Designing a minibinder against a DUF1540 domain-containing protein from Cellulomonas

Target sequence: MSTLADLPAITECSVAGCSYNHDHACGAAAITVGAAGSDAQCATFIPLNIKGGLDRVISHVGACQRVDCTHNHSLECGADSIRVGSGHDAADCLTYAKA

Starting minibinder: SEPDELLNLLARVLKKVKGQAGARKLVFQMLDAVLFVDSKIDAGEKFSDDDKAVLRYQAKKIRKIYDDNGLEKNPELKRAFDLNMKIINEALAQ

The two are predicted to dock like this:
């Protein structure tokens, strides 16, 4: 993925119940933030309290469907980095900012 | 290998689906699944029951995204999806 490294990193994820969460770091190479609805949910979230994914990877925001976010430019995030944690949903982008 | 073939296909498809929300979501979900499988193969590790549970969940998410967005109509995404599911199913059979 020649462009993934140019997309924002996930610097912290506090959703310990996610299969990709390895000590507050995400073990998925790319996450998607979506959907329509209330909050900017992490759609990559796996609610199994068992661990999978990659132990040491810099996770990036591959896609974001929240086009109403100030950081969203053509379904890509333009923030410097993001954080994921619990909000109204089990796993939300905490960097989301309504335009 | 099949994981390498899929990774190359995903890289090509990603360039073509820029601006298509559902297709991009599918590509990255498939990427995460194949990298997980590839990491186990590269390390010479077997797939534990826990690994298989995560893979089954990922496969269900991938199929739902594929179906919900009508992505079978894109020949390259169909090829990537079929290969991704083959890779996952082979891992689950171990």
């Amino acid at each position: 993925m020649s462009t993934l490294a140019d997309l924002p990193a996930i610097t912290e994820c506090s959703v310990a119940g996610c299969s990709y969460n390895h000590d507050h770091a995400c073990g998925a190479a790319a996450i998607t933030v979506g959907a329509a609805g209330s909050d900017a949910q992490c759609a990559t979230f796996i609610p199994l309290n068992i661990k999978g994914g990659l132990d040491r990877v810099i996770s990036h925001v591959g896609a974001c469907q929240r086009v109403d976010c100030t950081h969203n430019h053509s379904l890509e995030c333009g923030a410097d980095s993001i954080r994921v944690g619990s909000g109204h949903d089990a796993a939300d982008c905490l960097t989301y900012a309504k335009a | 290998s099949e994981p390498d073939e899929l990774l190359n296909l995903l890289a090509r498809v990603l360039k073509k689906v820029k601006g298509q929300a559902g297709a991009r979501k599918l590509v990255f979900q498939m990427l995460d699944a194949v990298l997980f499988v590839d990491s186990k193969i590269d390390a010479g590790e077997k797939f534990s029951d826990d690994d298989k549970a995560v893979l089954r969940y990922q496969a269900k998410k991938i199929r739902k995204i594929y179906d919900d967005n009508g992505l079978e109509k894109n020949p390259e995404l169909k090829r990537a999806f079929d290969l991704n599911m083959k890779i996952i199913n082979e891992a689950l059979a171990q």

All structures and outcomes here are computed, so statements about binding describe predicted interface quality and have not been tested by experiment.

Q: The starting binder is our reference. What happens when it receives A11I, D32L and F36K together?

A: The combination is predicted to impair binding. In helix 2, binder D32 hydrogen-bonds to the backbone of target A29 and A30. Leucine cannot make those bonds and rests against target Y20, A28 and L54 instead. Binder K36 exchanges the ring's contact with target G52 and G53 for a hydrogen bond to the G53 backbone, while I11 has no lasting partner. Losing the aspartate is a plausible cost, though this step does not isolate it. The reference stays.

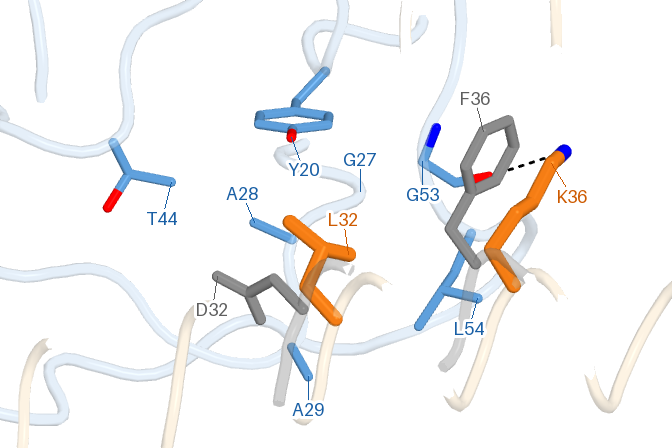
D32L and F36K near target Y20, A28, A29, G53 and L54, with old side chains gray, new ones orange and target residues blue. These views use one predicted model apiece and draw its polar contacts as dashes; only those that persist from model to model count as bonds in the text.

Q: What does E90D do in binder helix 4?

A: Predicted binding is essentially unchanged, so the reference stands. Neither acid has a steady contact with the target, and shortening a side chain away from the interface probably matters little.

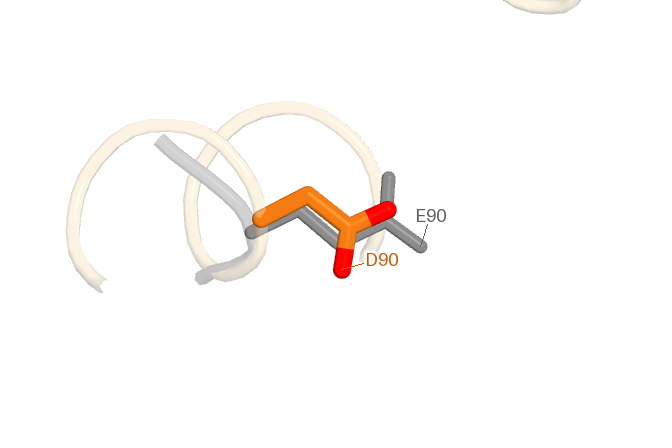
E90D, with no target residue close enough to be drawn.

Q: How does L14H fare in binder helix 1?

A: The modelled interaction stays about the same, and the mutation is set aside. Leucine lies against target M1, and histidine reaches both M1 and T3. Elsewhere, binder K18 gains a salt bridge to target E76, while binder A21 loses its backbone hydrogen bond to target Q65. These changes may offset each other.

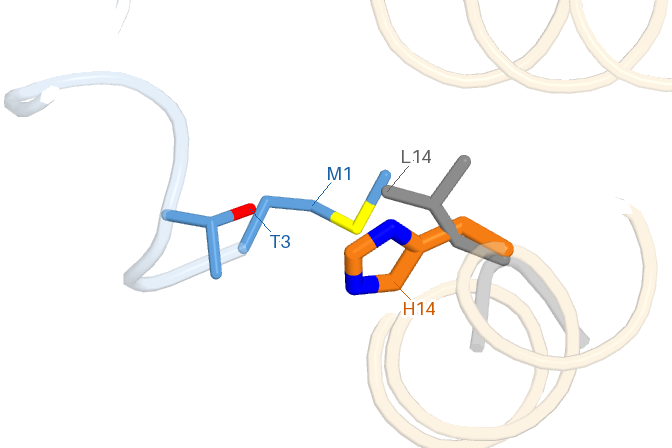
L14H beside target M1 and T3.

Q: What follows from K61Q in binder helix 3?

A: K61Q is predicted to improve binding and enters the reference. Lysine hydrogen-bonds to the backbone of target A43, T44 and F45, whereas glutamine keeps only the bond to F45. Binder Q29 also loses its bond to the A43 backbone, so the contacts alone do not explain the gain. Perhaps a neutral amide is cheaper to withdraw from water than a charged amine.

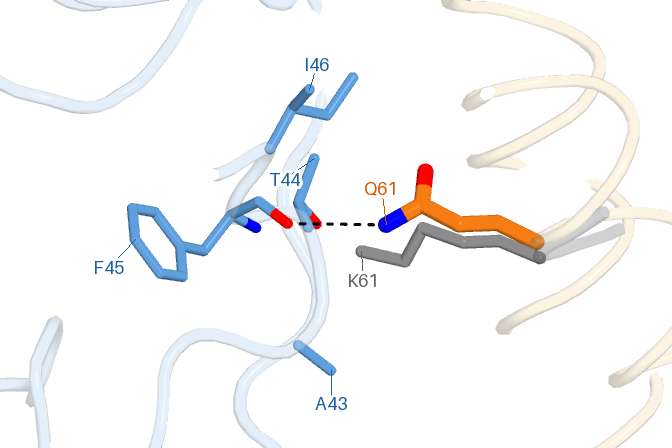
K61Q alongside target A43, T44, F45 and I46.

Q: What about K25A in binder helix 2?

A: This mutation is computed to be roughly neutral and is not kept. Lysine leans on target T32, while alanine only grazes target T32, A63 and Q65. The long side chain appears dispensable.

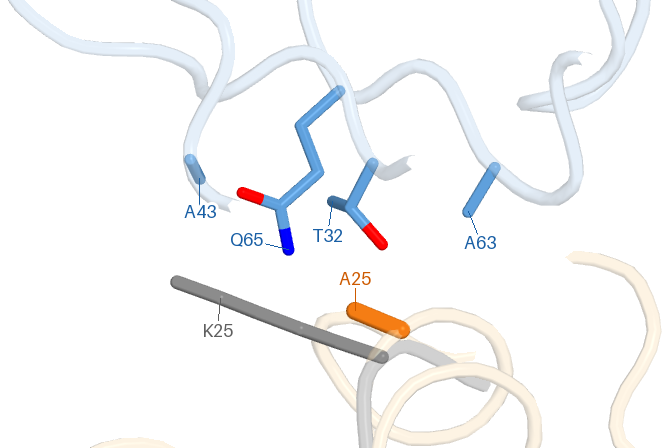
K25A near target T32, A63 and Q65.

Q: What is the effect of V54S in binder helix 3?

A: The modelled interaction gets weaker, and valine stays. It sits against target I50 and G52, whereas serine makes only faint contact with target I46, L48 and I50. Binder Q61 also loses its bond to the target F45 backbone. A small polar side chain probably covers this hydrophobic loop less well than a branched nonpolar one.

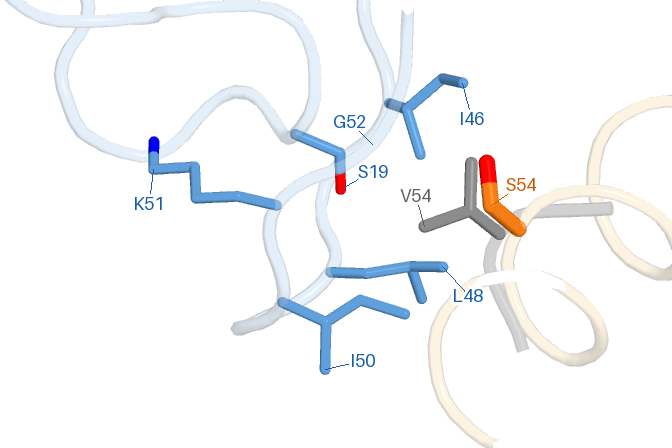
V54S among target I46, L48, I50 and G52.

Q: How does the binder respond to L14I, D32E and Y57F?

A: It is predicted to bind much worse, and all three are dropped. Binder I14 loses touch with target M1. Binder E32 keeps the hydrogen bonds to the backbone of target A29 and A30, with its close contact shifting from A30 to A29. Binder F57 meets target I46, P47 and L48 just as tyrosine does. Such modest contact changes do not account for so large a loss, but they show that conservative mutations need not be harmless.

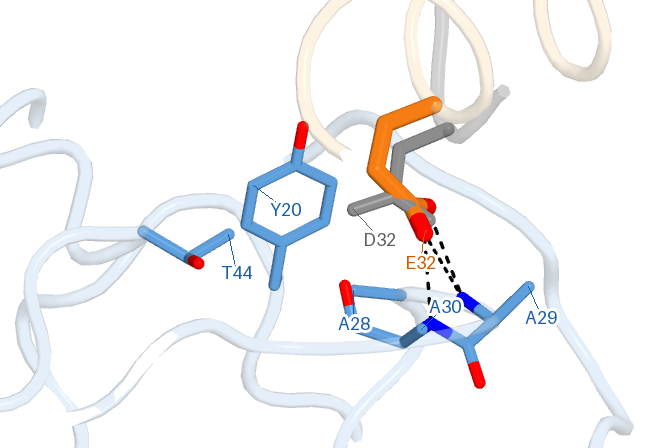
D32E facing target A28, A29 and A30.

Q: What comes of Q20F, in the loop before binder helix 2?

A: There is no appreciable change in predicted binding, so glutamine remains. Both side chains merely brush target L75. An aromatic ring presumably offers little unless it can settle against a surface.

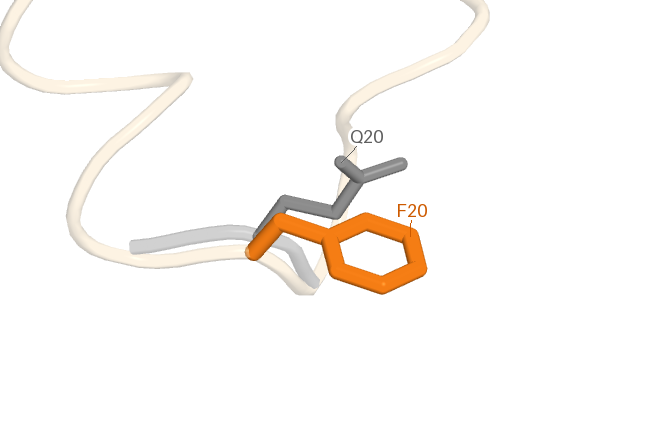
Q20F, with no target residue near enough to appear.

Q: What does Q58R do in binder helix 3?

A: It is computed to be unfavorable, leaving the reference as it is. Like glutamine, arginine hydrogen-bonds to target Y20 and touches I46, and it also lies against Y20. However, binder D32 now bonds to Y20 and gives up its bond to the target A30 backbone, while binder F28 leaves A30 and picks up target L7. The larger, charged residue seems to disturb its neighbors' contacts.

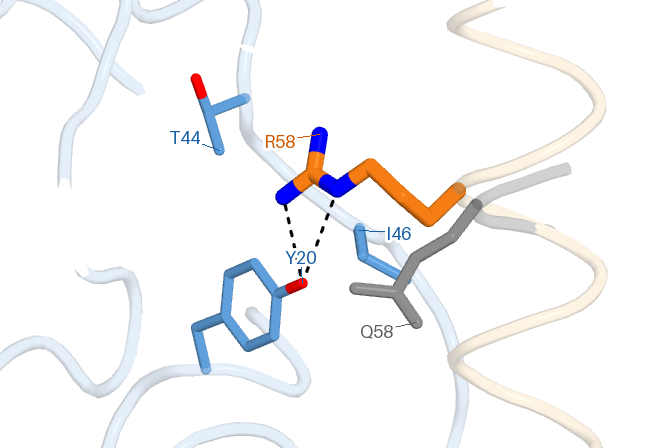
Q58R next to target Y20, T44 and I46.

Q: How does F28K fare in binder helix 2?

A: F28K is predicted to impair binding severely and is discarded. Phenylalanine covers target A30, G62 and A63, but with lysine the binder cannot be reliably placed on the target at all. Those small residues likely form a shallow nonpolar floor that suits a flat ring and offers nothing to compensate a buried charge.

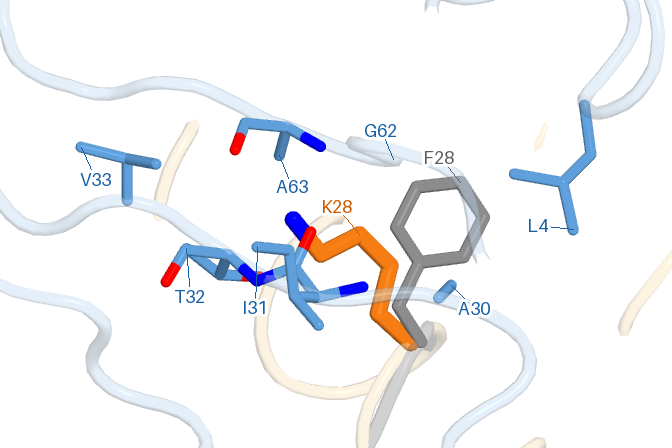
F28K laid onto the earlier design's pose, near target L4, A30, G62 and A63.

Q: What happens with L14I, A21P and L35P?

A: The modelled interaction becomes much weaker, and none is kept. Binder I14 again has no steady partner. Binder P21 touches target Q65 and L75 but lacks alanine's backbone hydrogen bond to Q65, and binder P35 moves closer to target L54. Proline has no backbone NH to donate and can distort a helix, so either proline in helix 2 could contribute.

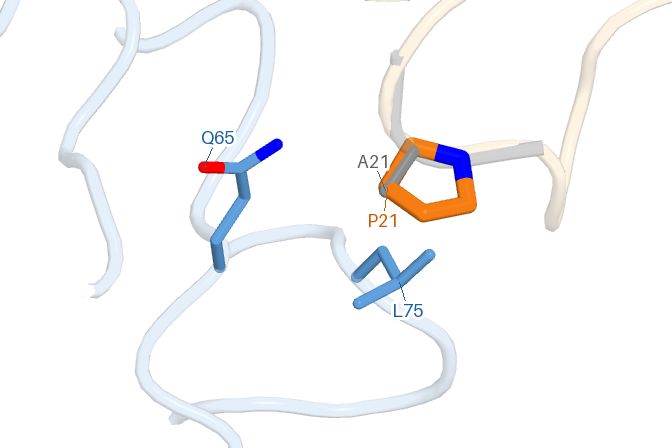
A21P beside target Q65 and L75.

Q: And what about A21E by itself?

A: This variant is predicted to bind worse, so alanine stays. Glutamate touches target Q65 and L75, yet the backbone hydrogen bond to Q65 disappears. A longer, charged side chain may keep this end of the helix from sitting as closely.

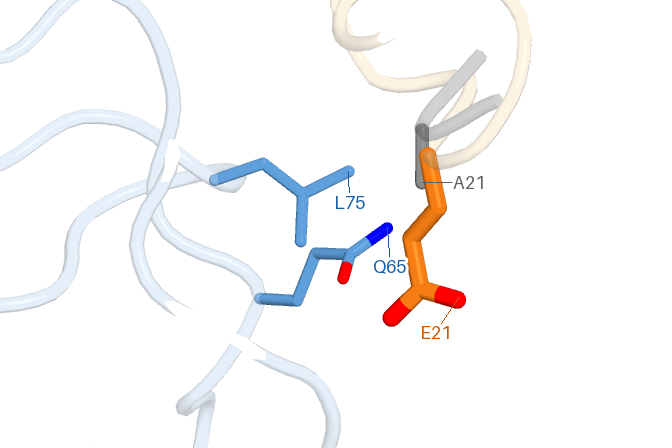
A21E near target Q65 and L75.

Q: What results from R24F, L35F and Y57W?

A: The set is computed to be strongly unfavorable and is dropped. Binder R24 forms a salt bridge with target E76 and a hydrogen bond to the target G62 backbone. Phenylalanine supplies neither, although it contacts target A63, L75 and E76. Binder F35 reaches target A29 and L54, and binder W57 keeps tyrosine's partners, while binder V54 loses target G52 and binder Q61 loses its hydrogen bond. Both the missing arginine and the added bulk may be responsible.

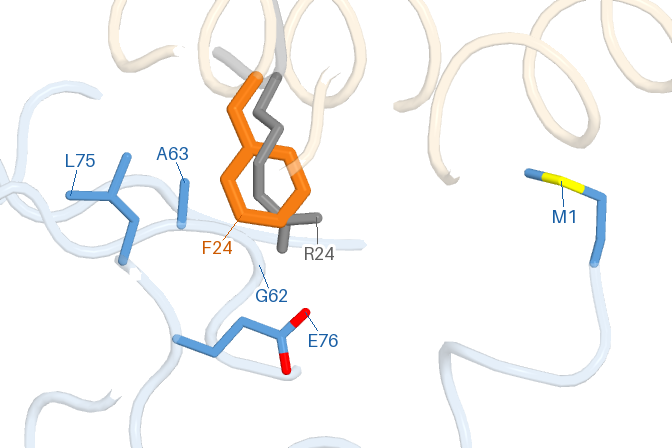
R24F near target G62, A63, L75 and E76.

Q: What results from L14F, K25A and F36M?

A: The set is computed to be strongly favorable, and all three join K61Q in the reference. Binder F14 has no steady target contact, A25 only skims target T32 and Q65, and M36 touches target G53 but no longer G52. Binder F28 trades target A63 for L4, and binder Q58 loses contact with target I46. These contacts give no clear reason for the gain. Since K25A alone is neutral, it probably involves L14F, F36M or the combination. Flexible methionine might fit the glycine-rich loop more easily.

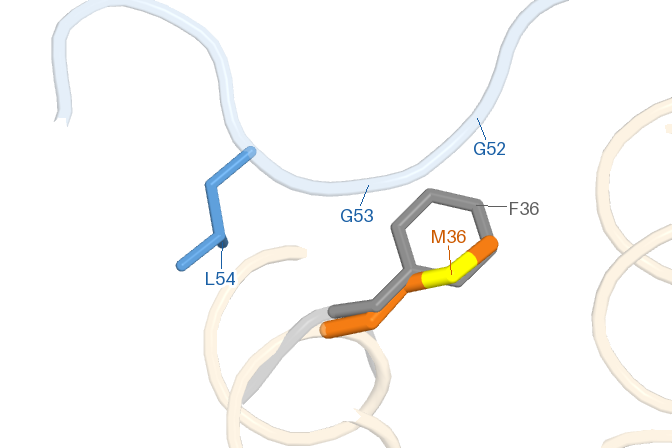
F36M against target G52, G53 and L54.

Q: How do A21G, L35D and D50F affect this reference?

A: They are predicted to impair binding greatly, and it stays unchanged. Binder G21 keeps the backbone bond to target Q65 but loses alanine's snug contact with Q65 and L75. Binder D35 only grazes target A29, while F50 in helix 3 touches target I50 as aspartate does. Binder D32, M36 and V54 lose contact with target A28, G53 and I50, respectively. Glycine and an acid replacing leucine might both destabilize helix 2, but their effects cannot be separated.

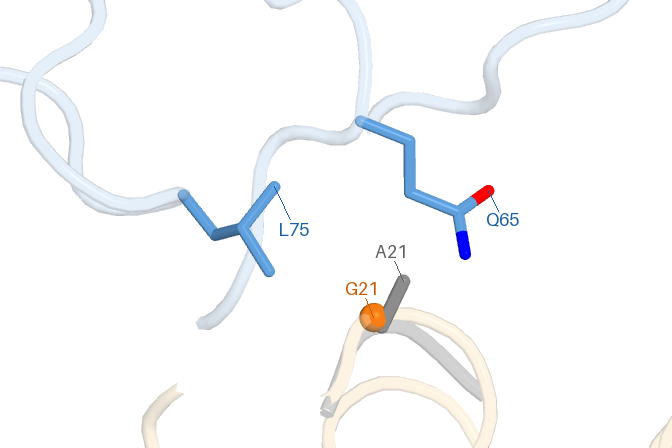
A21G beside target Q65 and L75.

Q: What about A21D, A25L and D50K?

A: The modelled interaction weakens sharply, so these are not carried forward. Binder D21 hydrogen-bonds to target Q65, but the bond from its own backbone and the L75 contact are gone. Binder L25 fills space by target T32 and Q65, and K50 still touches target I50. Binder D32 loses target A28, V54 loses target G52, and Q61 loses its bond to target F45. The acid at position 21 is a suspect, given A21E, though the other mutations may matter too.

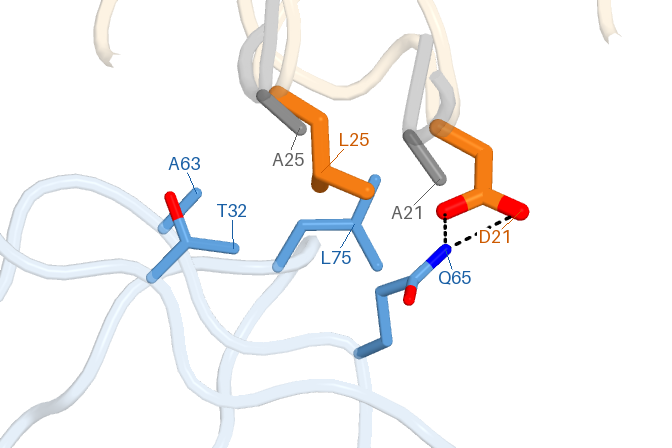
A21D and A25L near target T32, A63, Q65 and L75.

Q: What does Q29F do in binder helix 2?

A: The mutant is predicted to bind better and becomes the reference. Glutamine touches and hydrogen-bonds to target T44. Phenylalanine gives up that bond but spreads across target T32, A43 and T44. Threonine and alanine both carry methyl groups, and covering them probably outweighs the lost bond and the looser contact between binder A21 and target Q65.

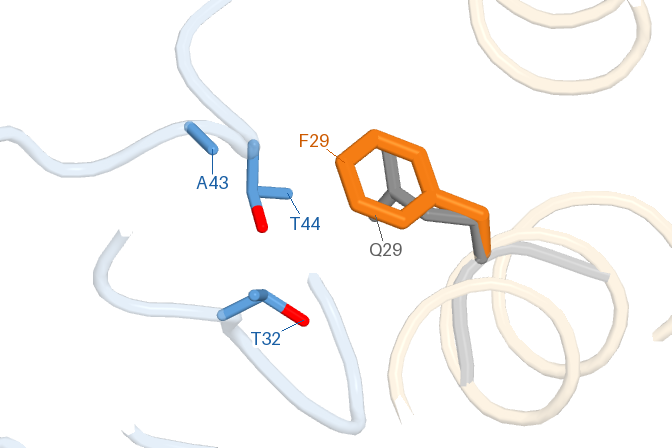
Q29F over target T32, A43 and T44.

Q: What does F28Y do in the same helix?

A: Predicted binding holds about level, and phenylalanine is retained. Both rings rest on target L4, A30 and G62. Taken with F28K, this suggests that the ring is what matters and that an added hydroxyl is tolerated.

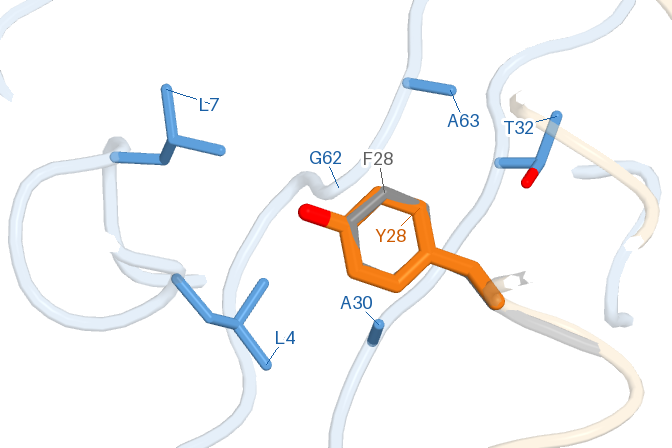
F28Y among target L4, A30, G62 and A63.

The best design overall carries L14F, K25A, Q29F, F36M and K61Q. It is predicted to bind far better than the starting binder, and its interface is modelled with confidence.

Final minibinder: SEPDELLNLLARVFKKVKGQAGARALVFFMLDAVLMVDSKIDAGEKFSDDDKAVLRYQAKQIRKIYDDNGLEKNPELKRAFDLNMKIINEALAQ

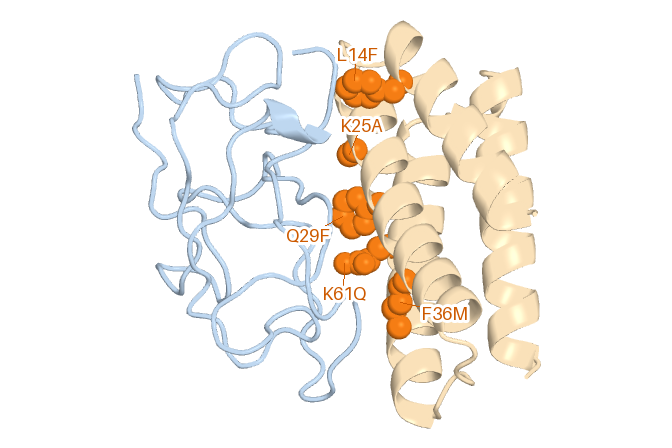
The whole final complex, with the target pale blue, the binder pale orange and side chains that differ from the start as orange spheres.

The predictions favor a binder that lays helices 2 and 3 across the target's loops. In helix 2, they favor an aromatic ring at position 28 over target L4, A30 and G62, and phenylalanine at 29 over target T32, A43 and T44. Small A21 goes with a backbone bond to target Q65. Binder R24, paired with target E76, and D32, bonded to the backbone of target A29 and A30, look worth keeping, although they are changed only alongside other residues. Binder M36 by target G53, and F14 in helix 1, have support only as part of a group.

In helix 3, the predictions favor nonpolar V54 against target I50 and G52, glutamine at 58 for target Y20, and glutamine at 61 for the backbone of target A43 and F45. The best design also keeps D50 by target I50 and Y57 along target I46, P47 and L48, neither of them tested alone.

The predictions disfavor lysine at binder position 28, glutamate at 21, serine at 54 and arginine at 58, and combinations that put proline or glycine into helix 2 also do poorly. The single mutations tried at 14, 20, 25 and 90 make little difference. Overall, the modelled target prefers nonpolar cover for its small and hydrophobic residues, together with well-placed polar groups for its exposed backbone.